Substitutions in a minibinder against a Micrococcaceae DNA-binding protein

The target was a DNA-binding protein from Micrococcaceae: MANIAEVLGRLTPEEVDELRGLGPQGHLPRHLVDALDRAAGGAGSGRGYYVANGNVNATGGPLLVLRSDVARWLAGA

The starting design was a 94-residue minibinder: SLLRETLIPTFRINVAVMLDAPVSPVSEKEVEKKLGDDYSLESIRKLFHEVLGKAGKSADDADLALDNFKESLLVKSANKPELKKLVDAYLKNN

The site centred on the target's strand from Tyr50 to Ala52 and the loop residues that follow, as far as Pro62, with Arg47, Arg67 and Ser68 alongside. The binder met it mainly through helices 1 and 4. Every structure and every verdict on binding here was computed rather than measured. Each mutant was made from the best design so far, called the parent, and compared with it. Substitutions always refer to the binder.

The first mutant combined Pro22Leu and Lys76Gln. Pro22, in a loop, had shared a backbone hydrogen bond with target Gly61, while Lys76, on helix 4, had bonded to the backbone of target Gly54. In the prediction, this mutant looked like a worse binder than the parent. It could not be placed reliably on the target. Proline may have steadied the loop, but neither substitution was tested alone.

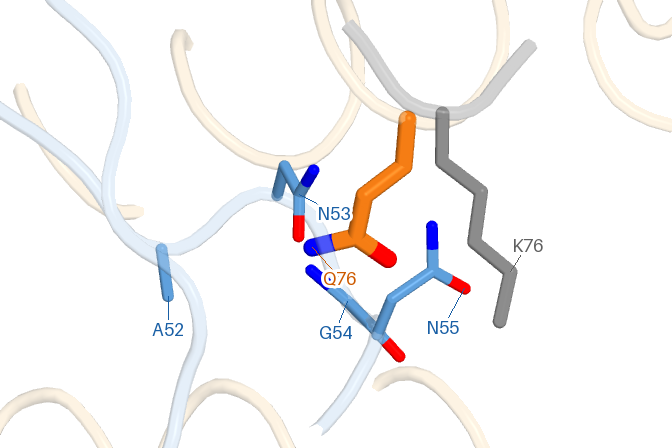
Lys76Gln beside target Asn53, Gly54 and Asn55, with the old side chain gray, the new one orange and the target's residues blue. Throughout, dashed lines are the polar contacts of just the one model drawn; some don't hold up in repeat predictions, and the text doesn't count them.

Ile13Phe and Glu71Gln came next. Ile13 had rested against target Gly61 and Pro62, and Glu71 had touched target Val51 and hydrogen-bonded to Ser68. Given these substitutions, the binder was expected to bind worse. No dependable complex emerged. The phenyl ring may have been too bulky for the space beside the target's loop, or the glutamate's charge may have mattered.

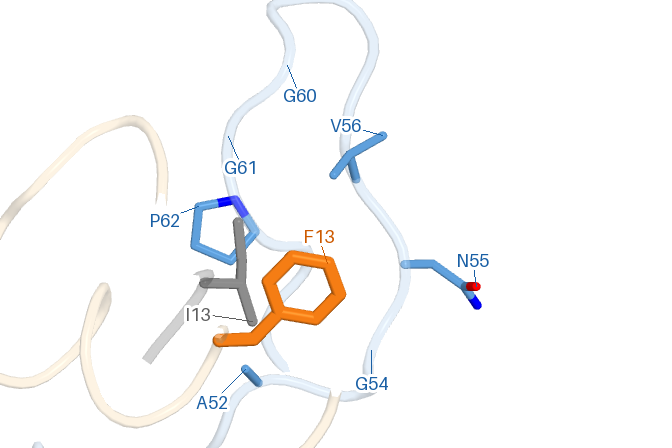
Ile13Phe with target Ala52, Gly54, Gly61 and Pro62.

Leu64Met and Lys76Tyr changed helix 4 residues that had lain against target Arg47 and Gly54, respectively. Were they adopted, the target was predicted to be held about equally tightly, so the parent stayed. Met64 only grazed Arg47, Tyr76 spread across target Asn53, Gly54 and Asn55, and binder Pro22 lost its bond to Gly61. Gains and losses may have cancelled.

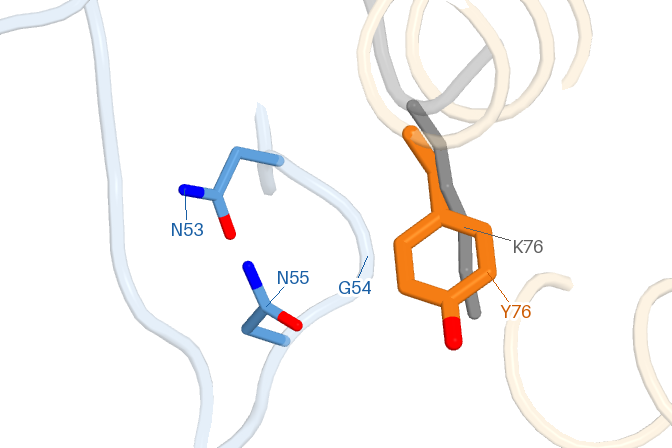
Lys76Tyr alongside target Asn53, Gly54 and Asn55.

Val23Lys replaced a loop residue resting on target Gly60, and Asp63Glu replaced one with no lasting target contact. The pair seemed to leave predicted affinity intact and was not kept. Lys23 just brushed Gly60, and Glu63 remained unengaged, suggesting that close packing at position 23 contributed little.

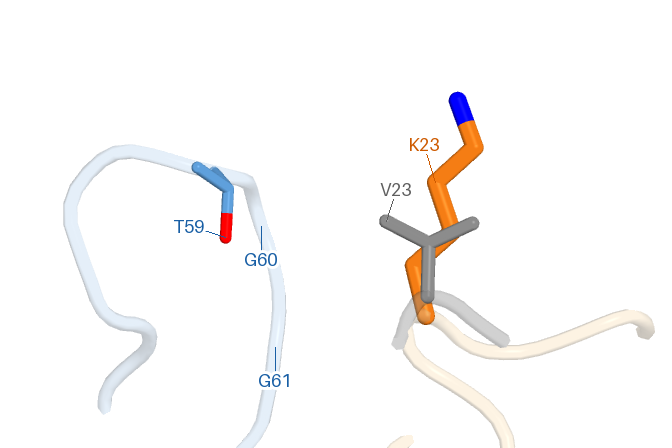
Val23Lys near target Thr59, Gly60 and Gly61.

Ile13Val and Val17Ile shortened one side chain of helix 1 and lengthened another. Both old residues had leaned on target Pro62, and the backbone of Val17 had hydrogen-bonded to target Arg47. As modelled, the mutant looked like a poorer binder than the parent. Its placement was uncertain. Since overall hydrophobicity was unchanged, side-chain shape probably mattered here.

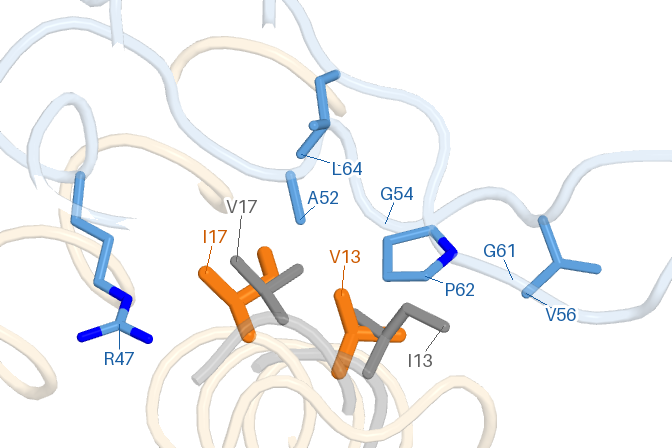
Ile13Val and Val17Ile with target Arg47, Ala52, Gly61 and Pro62.

Asp67Leu was paired with Glu71Gln. Binder Asp67 had scarcely reached target Arg67, while Glu71 had met target Val51 and Ser68. With this pair, the binder was predicted to bind less well. No reliable arrangement was found. Removing acidic groups near an arginine could have cost electrostatic attraction, and the recurrence of Glu71Gln made it a suspect, though an unproven one.

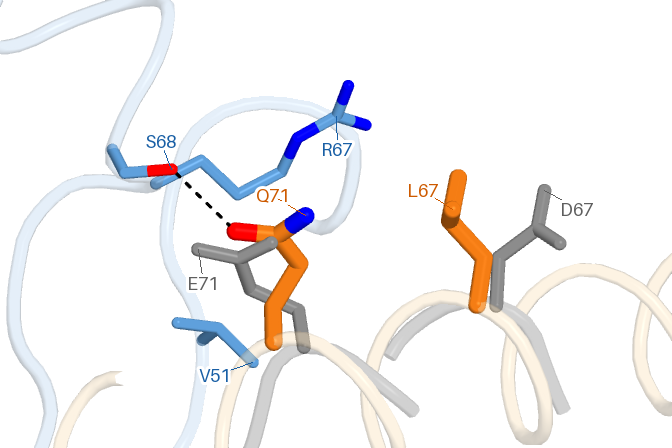
Asp67Leu and Glu71Gln beside target Val51, Arg67 and Ser68.

Val17Phe and Asp67Val altered the valine against target Pro62 and the aspartate at the edge of target Arg67. Were they adopted, the target was expected to be held more weakly. The computed complex was too uncertain to read. Crowding by the ring was a plausible cause, as was the loss of a polar partner for Arg67. The starting design remained the parent.

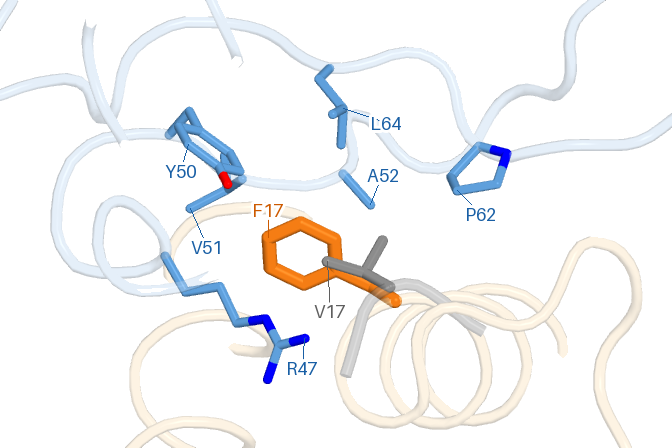
Val17Phe among target Arg47, Tyr50, Ala52 and Pro62.

Pro9Asn and Met18Phe both lay in helix 1. Pro9 had made no regular contact, whereas Met18 had lain along target Arg47 and bonded to it through the backbone. Together they seemed to enhance predicted affinity, and this mutant became the parent. Phe18 kept the packing without the bond, and Asn9 stayed free of the target. Binder Asp20 gained a salt bridge to Arg47, while Pro22 lost its bond to target Gly61. An aromatic ring can pair well with arginine's flat, charged group, and removing a proline can steady a helix, so either change could have helped.

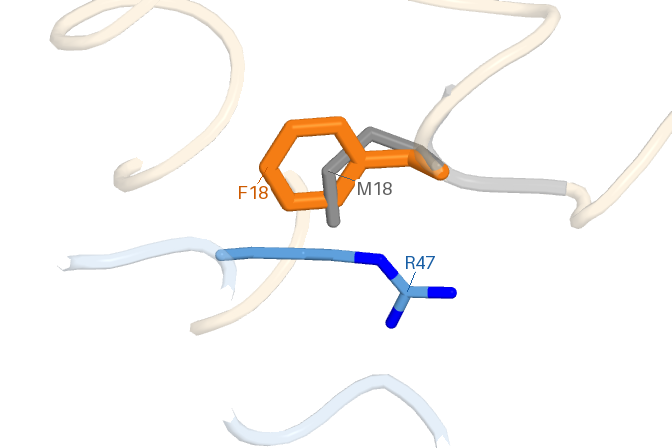
Met18Phe next to target Arg47.

Asn68Tyr and Glu71Phe put aromatic rings on helix 4. Asn68 had touched target Val51 and hydrogen-bonded to Arg67 and the backbone of Arg47. Glu71 had also touched Val51 and bonded to the side chain and backbone of target Ser68. In the prediction, this mutant looked like a far worse binder than the parent. It found no convincing position, probably because large rings could not reproduce that close polar network.

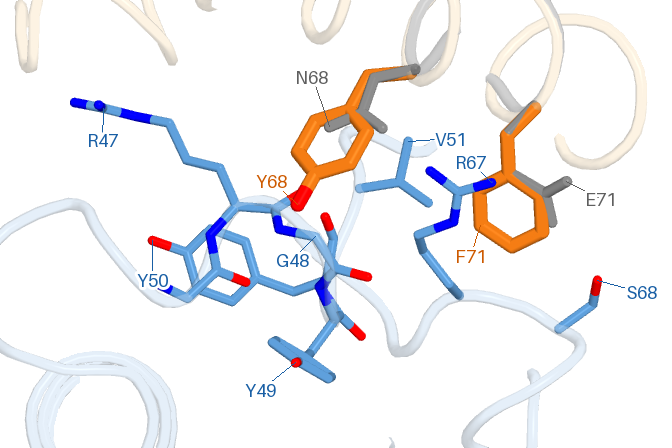
Asn68Tyr and Glu71Phe, laid onto the parent's pose, with target Arg47, Val51, Arg67 and Ser68.

Asp20Gly removed the side chain bridging to target Arg47, and Glu71Asp shortened the acid that had met target Val51 and Ser68. Given both, the binder was expected to bind better, and both were carried forward. Gly20 hardly reached Arg47. Asp71 left Val51 and settled against target Arg67 and Ser68, keeping the hydrogen bonds to Ser68. The shorter acid may have fitted more neatly, although glycine could also have relaxed the binder's loop.

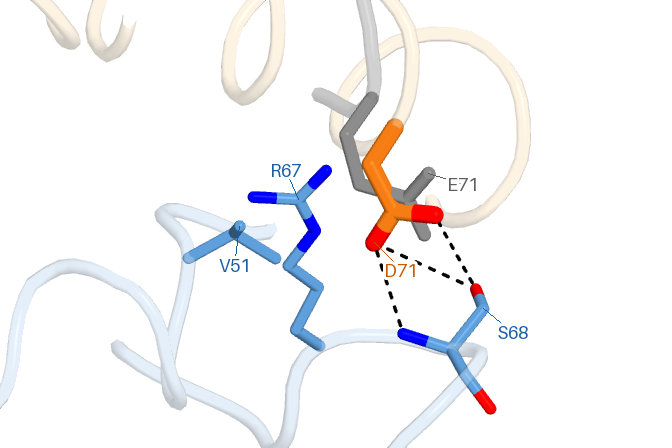
Glu71Asp with target Val51, Arg67 and Ser68.

Leu64Glu came with Asn79Tyr. Binder Leu64 had covered target Arg47 and Gly48, while Asn79, in a loop, had no persistent contact. Were the pair adopted, the target was predicted to be held far more weakly. No trustworthy complex resulted. Although glutamate might seem a natural partner for arginine, this spot may have needed leucine's nonpolar surface; a cost from Tyr79 could not be excluded.

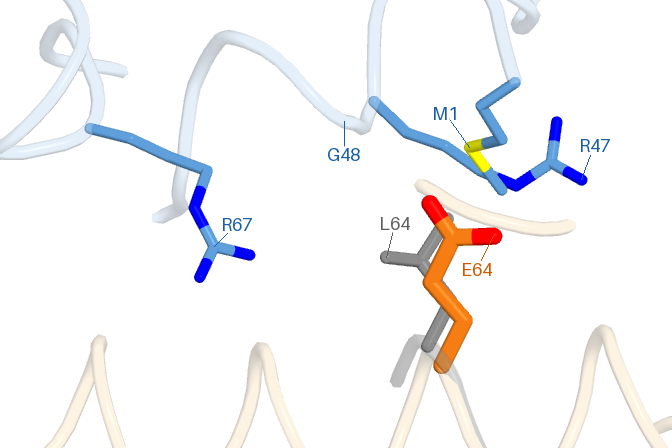
Leu64Glu near target Met1, Arg47, Gly48 and Arg67.

Val17Ala trimmed the side chain against target Pro62, and Asn79Arg put a charge at the unengaged loop position. The pair seemed to diminish predicted affinity sharply, and the binding geometry was left unresolved. Alanine, isoleucine and phenylalanine at position 17 had now all appeared in poorer mutants, suggesting a space suited to valine, although each had come with another substitution.

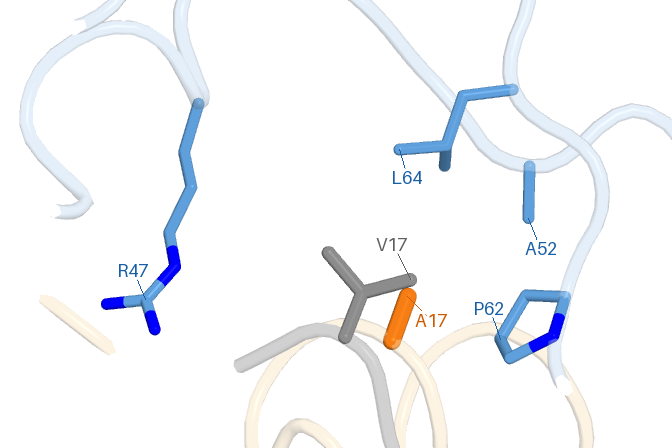
Val17Ala beside target Arg47, Ala52, Pro62 and Leu64.

Lys76Arg and Asn79Asp changed the lysine bonded to the backbone of target Gly54 and the asparagine that lacked a target partner. As computed, the mutant looked neither better nor worse than the parent, which was retained. Arg76 only skimmed target Asn53 and Gly54, and Asp79 found no partner, so the lysine's bond appeared dispensable.

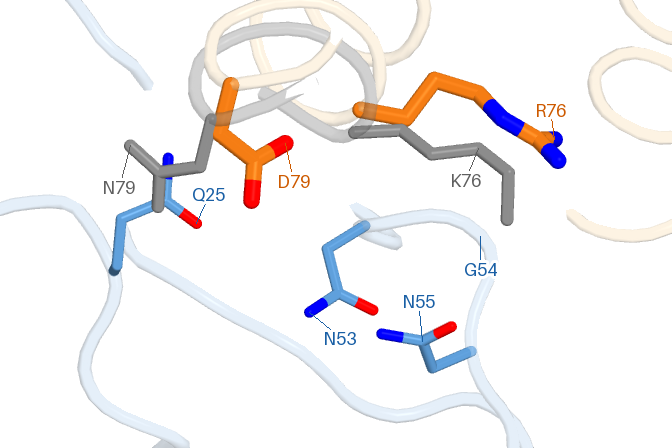
Lys76Arg and Asn79Asp with target Gln25, Asn53, Gly54 and Asn55.

Thr10Ile and Asp67Ser followed. Thr10 had lacked a stable contact, and Asp67 had only brushed target Arg67. Given these substitutions, the binder was predicted to bind far better, and it became the parent. Ser67 hydrogen-bonded to Arg67. Ile10 touched target Asn53 and Gly54 only lightly, but binder Asn9 now bonded to the Gly54 backbone and Ile13 pressed against that glycine, while Lys76 lost its bond there. The gain may have come from the serine's bond, a better seating of helix 1, or both.

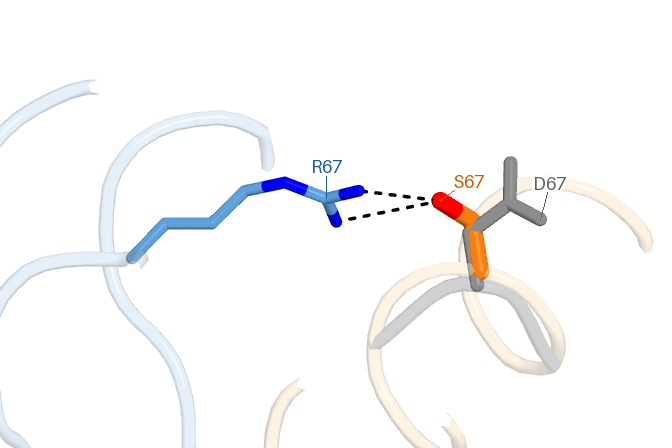
Asp67Ser next to target Arg67.

Phe18Met and Asp71Glu restored two starting residues. Phe18 had lain against target Arg47, and Asp71 against target Arg67 and Ser68. Were these reversions adopted, the target was expected to be held much more weakly. Met18 regained its backbone bond to Arg47, Glu71 returned to target Val51, and binder Ile10 and Lys76 gained packing against Gly54. However, Asn9 and Asn68 lost their bonds to the backbones of target Gly54 and Tyr50, respectively, and Ile13 left target Ala52. Phe18, Asp71 or both therefore seemed to support the wider fit.

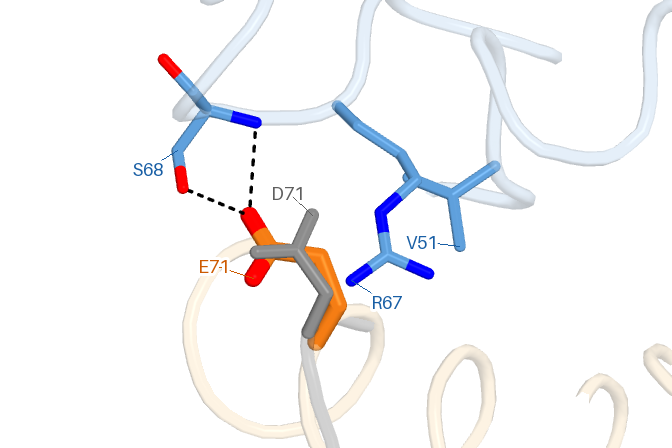
Asp71Glu alongside target Val51, Arg67 and Ser68.

Leu64Asp and Ser67Trp replaced the leucine nestled against target Met1, Arg47 and Gly48 and the serine bonded to target Arg67. They seemed to diminish computed affinity greatly. Neither new residue kept a lasting contact, binder Val17 traded its bond to Arg47 for packing, and Asp71 no longer rested on Arg67. Both acids tried at position 64 had accompanied large losses, supporting a need for nonpolar contact, though losing the serine's bond probably counted too.

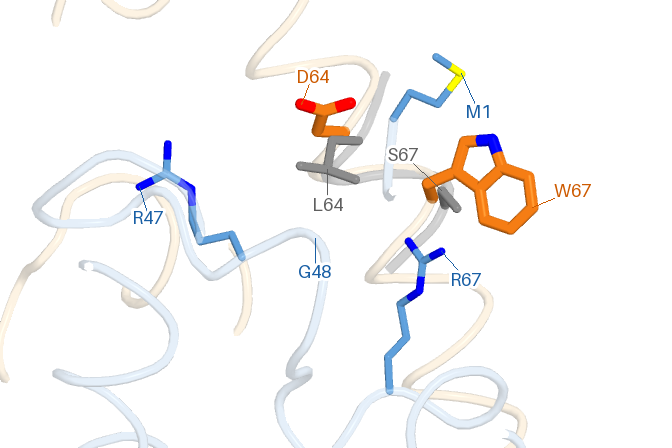
Leu64Asp and Ser67Trp with target Met1, Arg47, Gly48 and Arg67.

The best design overall carried Pro9Asn, Thr10Ile, Met18Phe, Asp20Gly, Asp67Ser and Glu71Asp. It had a confidently modelled interface and was predicted to bind far better than the start. Its sequence was: SLLRETLINIFRINVAVFLGAPVSPVSEKEVEKKLGDDYSLESIRKLFHEVLGKAGKSADDADLALSNFKDSLLVKSANKPELKKLVDAYLKNN

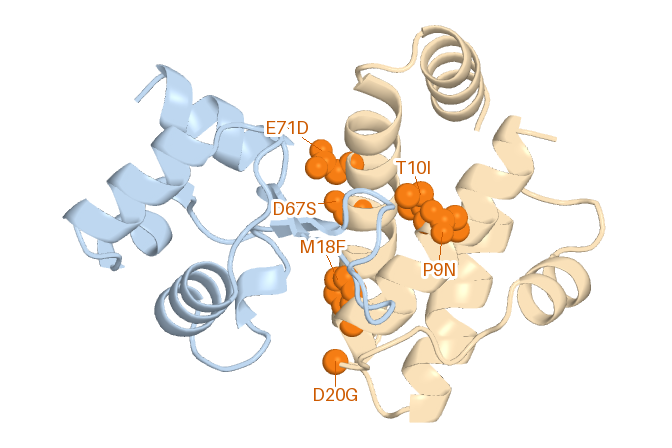
The whole final complex, with the target pale blue, the binder pale orange and the side chains that differ from the start as orange spheres.

Against this target, the predictions favored closely fitted nonpolar side chains beside short polar ones. On helix 1, that meant Ile13 against target Ala52, Gly54 and Pro62, Val17 against Pro62, Phe18 against Arg47, and Asn9 bonding to the Gly54 backbone. On helix 4, it meant a nonpolar residue such as Leu64 over target Arg47 and Gly48, then Ser67, Asn68 and Asp71 bonding to target Arg67, Ser68 and nearby backbone. Binder Ser72 and Val75 also made contact but were never varied, while positions 23, 63 and 76 tolerated some change.

Because substitutions came in pairs, individual preferences remained inferences. With that caution, the predictions favored avoiding changes of size at binder positions 13 and 17, acids at 64, hydrophobic residues at 67, and large rings or a loss of hydrogen bonding at 68 and 71.